Mutations in a minibinder against a DUF5615 family PIN-like protein

The target was a DUF5615 family PIN-like protein from Bacteroidota.

Target sequence: MKLLLDESLPVKLKHRFIEKGYETFTTRDMKWLGTKNGDLLSLMLQSNFTTFITIDNNVAFQQNFNNYPMRVIVLVAHDNTYETIMQFFETIIKKLSETFTGVQVVMHPDY

Starting binder sequence: QPERRTPSGVSLRQLQAYRLNLKVEELRYRYIRKLMRKKGAKPRLRTALARARRKIRKYRRLIREAQ

The two are predicted to dock like this:
């Protein structure tokens, strides 16, 4: 399973996913910043990414899901800080272990 | 596959995308409201709530105009 993190997410988060055994890259690592949403999905498929994780809604990405098994996780929080996201990191890991396609929303389980 | 379009010229895929964005922002709005009740209406939370409300209004307008 190969994860792509949106550039809006803190870079330290990449290392936490790698520690959990996920091959993880950011859009900055791939040099895909500024790529239009339709083009990003094509690049992801060509590079064998299966999952996109973002805190900002990027629904143009969803327009191509009917053609391929692609997963999008949208994180719901009040900010994009590392400290905030780590409060529900294990919930994100649990979601990644599940079978799904399309958009799934993940937020802190106590809220 | 060829995209169907509404009378406004918005594709059905774009309309679906607007609806999904609206749903996510409504969840974010409710989440922030709940957090504010628990921890108080701190300035950062008020800003985040206002941002979510603006996005909700945006997507509702885009959906209305596309139909």

All structures and all effects on binding were computed, not measured.

1. For the binder mutation Leu45Tyr, the predicted outcome against the starting design was a large gain in binding. The starting design could not be placed reliably on the target, whereas the variant took up a defined position, with Tyr45, in its second helix, against target His78. An aromatic ring offers histidine a broad, flat surface, which may have anchored the binder. This variant became the running best.

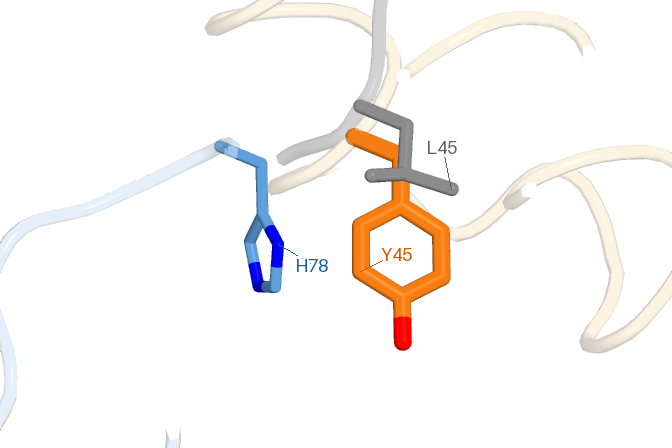
Leu45Tyr is shown with target His78, with the old side chain in gray, the new one in orange and the target in blue. Only one of the repeated predictions is pictured each time, with dashes for its possible hydrogen bonds; a bond that most other predictions lack is treated as absent in the text.

2. The computed change in binding for Leu27Ala was a large decrease. Leu27, in the binder's first helix, had rested against target Met107, and with alanine no dependable binding arrangement emerged. A methyl group was probably too short to preserve this hydrophobic contact, and leucine was retained.

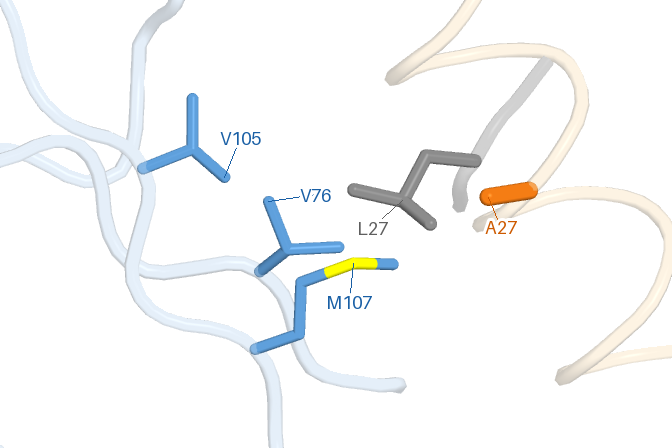
Leu27Ala is shown with target Val76, Val105 and Met107.

3. The Ser8Ala variant was predicted to bind about as strongly as the running best. Neither residue, in this binder loop, made lasting contact with the target, so the hydroxyl appeared dispensable. The mutation was not carried forward.

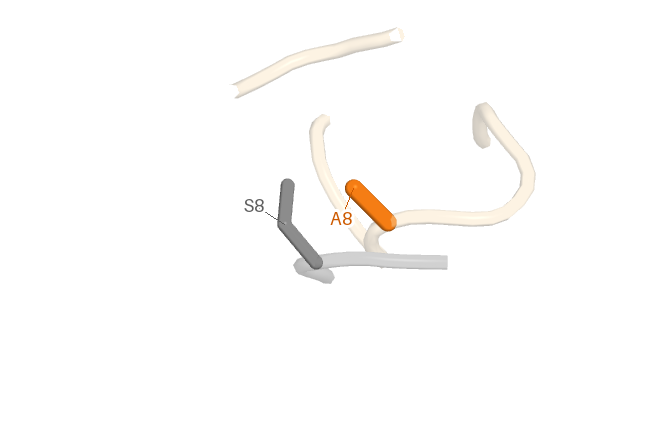
Ser8Ala is shown with no target residue near enough to draw.

4. Predicted affinity after Lys39Leu was sharply reduced. Lys39, in the binder's first helix, had only grazed target Tyr111, yet the variant had no well-defined position on the target. So light a contact did not explain so large a loss. Lysine stayed.

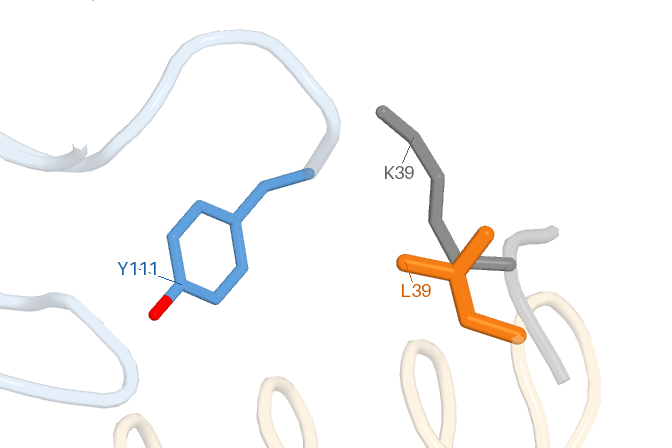
Lys39Leu is shown with target Tyr111.

5. Against the running best, the modelled outcome for Leu20Phe was a loss. Leu20, in the binder's first helix, had lain against target Phe61, but the new ring met target Val103 and Val105 instead. Binder Asn21 and Val24 also lost contact with Phe61, and Asn21 gave up its hydrogen bond to the backbone of target Asn58. The bulkier residue apparently found new partners at its neighbors' expense, and it was discarded.

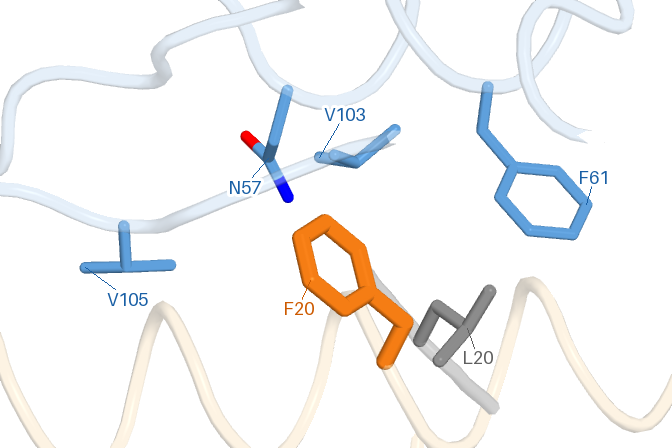
Leu20Phe is shown with target Asn57, Phe61, Val103 and Val105.

6. For Leu27Arg, the calculations returned a steep decrease in binding. Where leucine had met target Met107, arginine left the binder without a reliable placement. A long, charged side chain presumably suited this nonpolar patch poorly, and the running best stood.

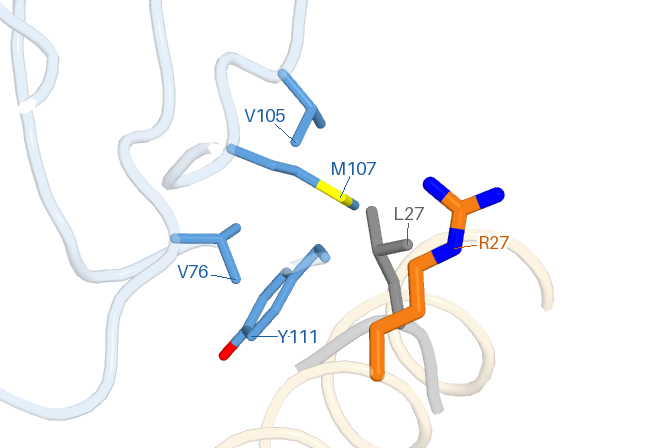
Leu27Arg is shown with target Val76, Val105, Met107 and Tyr111.

7. The Leu20Asp variant was predicted to bind more strongly than the running best. Aspartate lay against target Phe61 just as leucine had, so the contacts alone did not account for the gain. A smaller, more polar residue may have been easier to accommodate here. The new running best carried both Leu45Tyr and Leu20Asp.

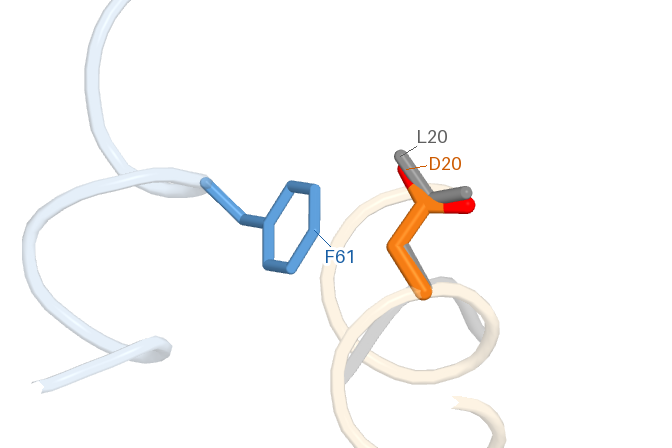
Leu20Asp is shown with target Phe61.

8. Modelled affinity after Arg28Gln was greatly reduced. From the binder's first helix, Arg28 had touched target Val76 and formed hydrogen bonds to target Asn57 and the Ala77 backbone. Glutamine kept all but the Asn57 bond. Elsewhere, binder Asn21 lost its bond to the target Asn58 backbone, while binder Leu35 and Ala48 parted from target Tyr111 and His78, respectively. A new hydrogen bond from binder Tyr59 to target Asn58 did not compensate. Arginine, whose reach may have kept the whole interface seated, was retained.

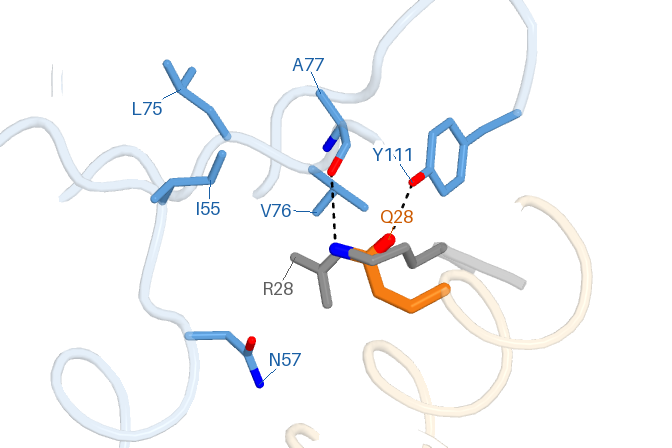
Arg28Gln is shown with target Ile55, Asn57, Leu75, Val76, Ala77 and Tyr111.

9. The predicted outcome for Leu27Tyr, relative to the running best, was a large loss. In that design, binder Leu27 only brushed target Val76, Val105 and Met107, but with tyrosine no convincing complex formed. The rigid ring may have needed more room than the site offered, and it was not kept.

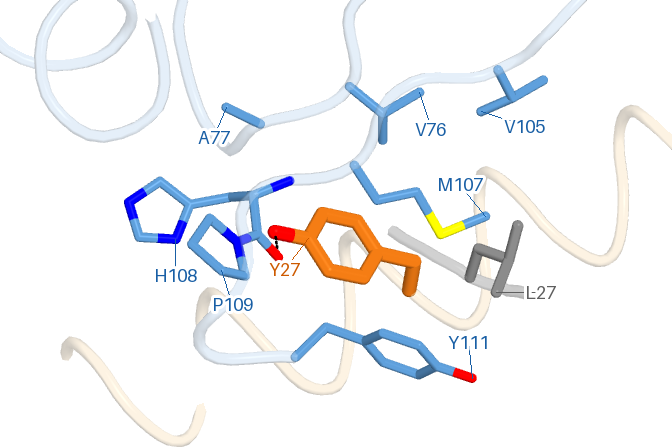
Leu27Tyr is shown with target residues including Val76, Val105, Met107 and Tyr111.

10. The computed change for Ala48Gln was a large decrease in binding. Ala48, in the binder's second helix, had sat against target His78, and glutamine left the binder's position uncertain. A space suited to a methyl group was probably crowded by the longer side chain. Alanine stayed.

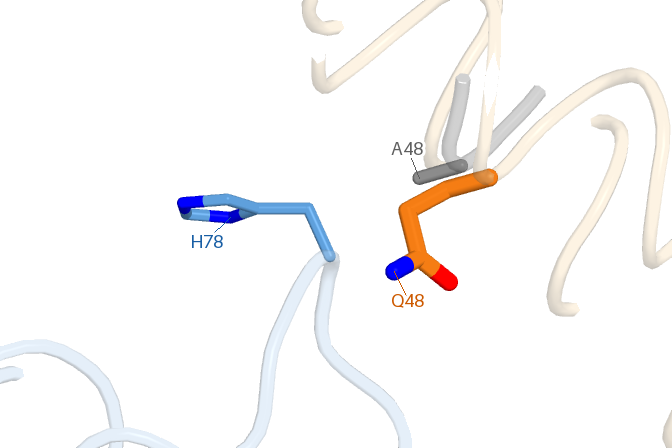
Ala48Gln is shown with target His78.

11. The Ile32Leu variant was predicted to bind far less strongly than the running best. Both isomers contacted target His78 from the first helix. However, binder Arg28 lost its hydrogen bond to the target Ala77 backbone, and binder Tyr31 exchanged contact with target Tyr111 for His108. Moving the side chain's branch point seemed enough to disturb its neighbors, and isoleucine was retained.

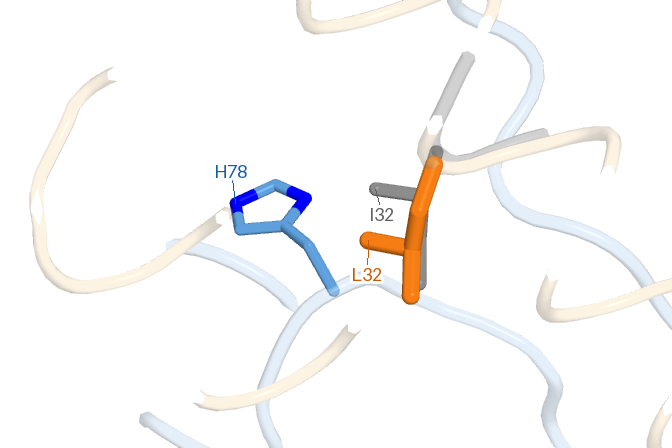
Ile32Leu is shown with target His78.

12. Expected affinity after Lys38Ala was essentially unchanged. Lys38, in the binder's first helix, had formed a hydrogen bond to the target Asp110 backbone and leaned on target Tyr111, whereas alanine merely grazed Tyr111. Those interactions apparently added little, perhaps because holding a flexible lysine in place has its own cost. The running best stood.

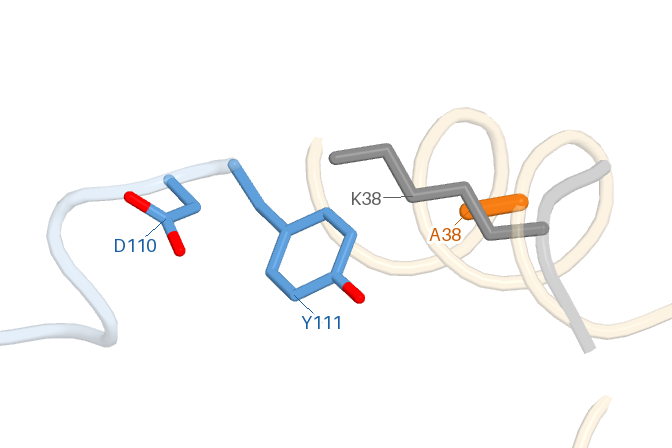
Lys38Ala is shown with target Asp110 and Tyr111.

13. Compared with the running best, Tyr31Phe gave a predicted loss of binding. Tyr31, in the binder's first helix, had nestled among target Ala77, His78, Met107 and Tyr111, with a hydrogen bond to His78. Phenylalanine kept the other partners but lost both the bond and the packing with His78. This suggested that the hydroxyl secured the ring against the histidine, and tyrosine stayed.

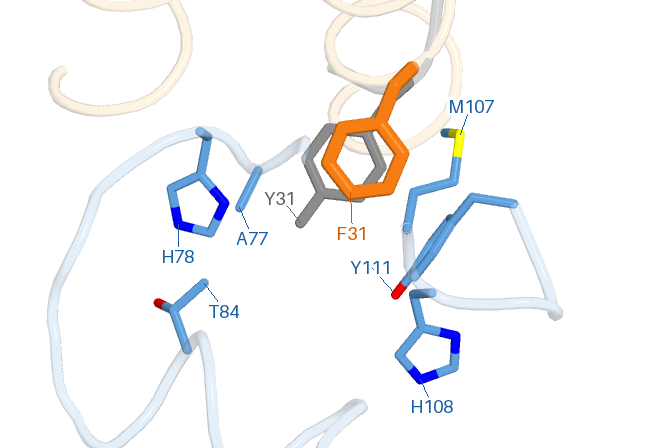
Tyr31Phe is shown with target residues including Ala77, His78, Met107 and Tyr111.

14. For Ala48His, the modelled change in binding was a decrease. The new histidine still touched target His78 and added a hydrogen bond to its backbone, but binder Arg28 lost contact with target Val76. As with glutamine, extra bulk may have prevented a close fit, here outweighing the added bond. The mutation was dropped.

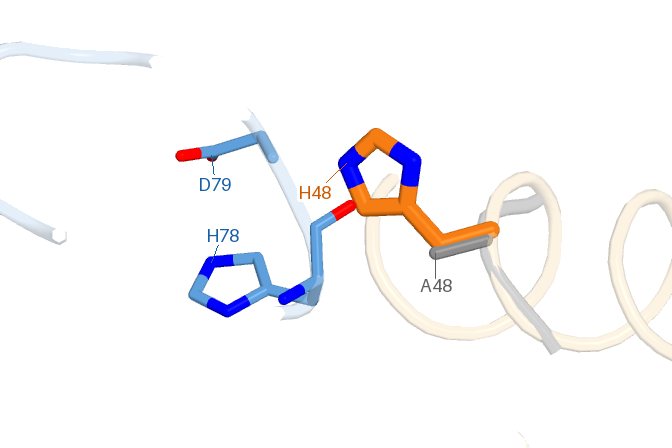
Ala48His is shown with target His78 and Asp79.

15. The Leu27Trp variant was expected to bind much more weakly than the running best. Leucine's light contacts with target Val76, Val105 and Met107 gave way to a complex that could not be modelled with confidence. Tryptophan was probably too large, suggesting that hydrophobicity alone was not enough here. Leucine remained.

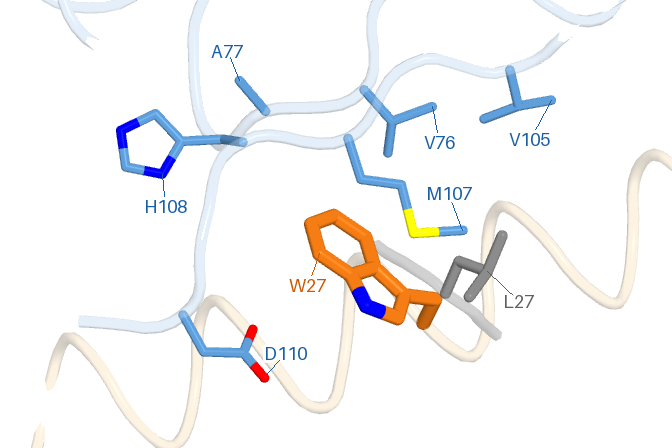
Leu27Trp is shown with target residues including Val76, Val105 and Met107.

16. Computed affinity after Arg13Ile was about the same as before. Arg13, in the binder's first helix, had skimmed target Gln62 and Asn64, and isoleucine made no persistent contact. The position appeared peripheral, and the mutation was not adopted.

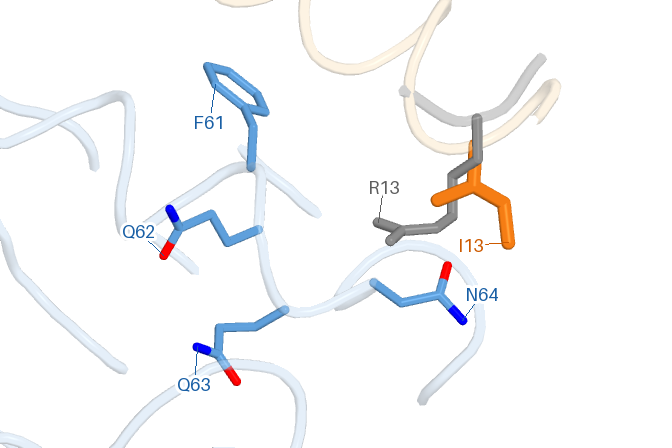
Arg13Ile is shown with target Phe61, Gln62, Gln63 and Asn64.

17. The predicted outcome for Asp20Ser, against the running best, was neither a clear gain nor a clear loss. Serine rested on target Phe61 as aspartate had. The earlier gain at this position therefore probably reflected small size or polarity more than negative charge. Aspartate was kept.

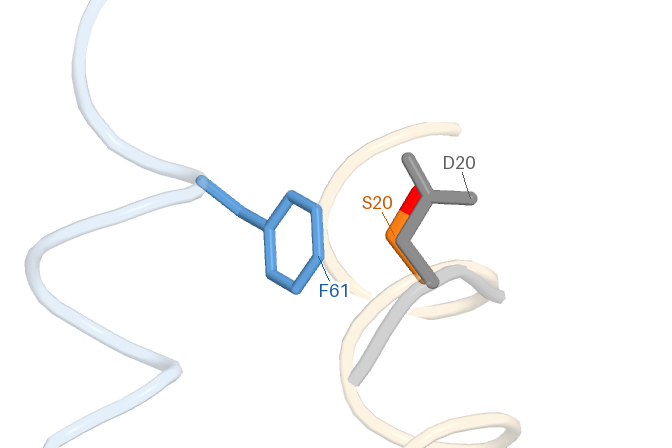
Asp20Ser is shown with target Phe61.

18. The calculated change in binding for Leu27Thr was a large decrease. Leucine had lightly touched target Val76, Val105 and Met107, whereas the variant with the shorter, polar threonine found no reliable placement and was discarded. Smaller, larger and charged replacements had all fared badly, implying a need for leucine's shape and nonpolar character that its modest contacts did not fully explain.

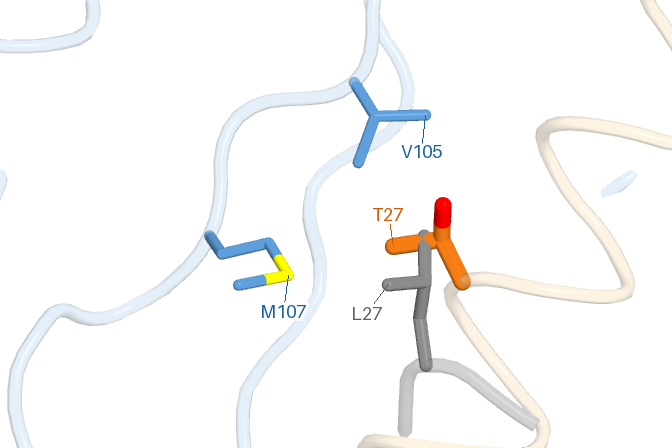
Leu27Thr is shown with target Val105 and Met107.

The best design overall was variant 7, carrying Leu45Tyr and Leu20Asp. It had a confidently modelled interface and was predicted to bind far better than the starting design.

Final binder sequence: QPERRTPSGVSLRQLQAYRDNLKVEELRYRYIRKLMRKKGAKPRYRTALARARRKIRKYRRLIREAQ

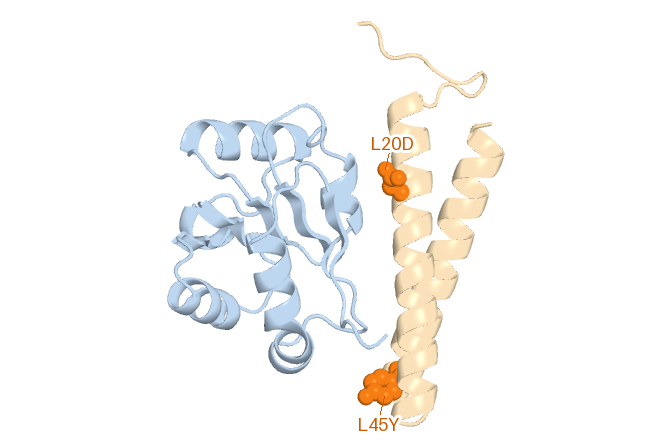
The final complex is shown with the target in pale blue, the binder in pale orange and the side chains that differ from the start as orange spheres.

The predictions favored a binder that closely surrounded target His78. This called for tyrosine at binder position 45, a small alanine at 48, isoleucine in preference to leucine at 32, and tyrosine with its hydroxyl at 31. Binder Leu35 also lay against target His78 and Tyr111, although it was never varied.

Along the first helix, the predictions favored arginine at 28, reaching target Asn57, Val76 and the Ala77 backbone, and leucine at 27, beside the nonpolar patch around target Met107. A small polar residue suited position 20, next to target Phe61. Binder Ala17, Asn21, Val24 and Glu25 completed the contacts around target Asn57, Asn58 and Phe61, but their preferences went untested.

Binder positions 8, 13 and 38 tolerated the mutations tried. The changes to avoid, by these predictions, were added bulk at 20 or 48, glutamine at 28, leucine at 32 or 39, loss of the hydroxyl at 31, and any of the tested replacements for Leu27.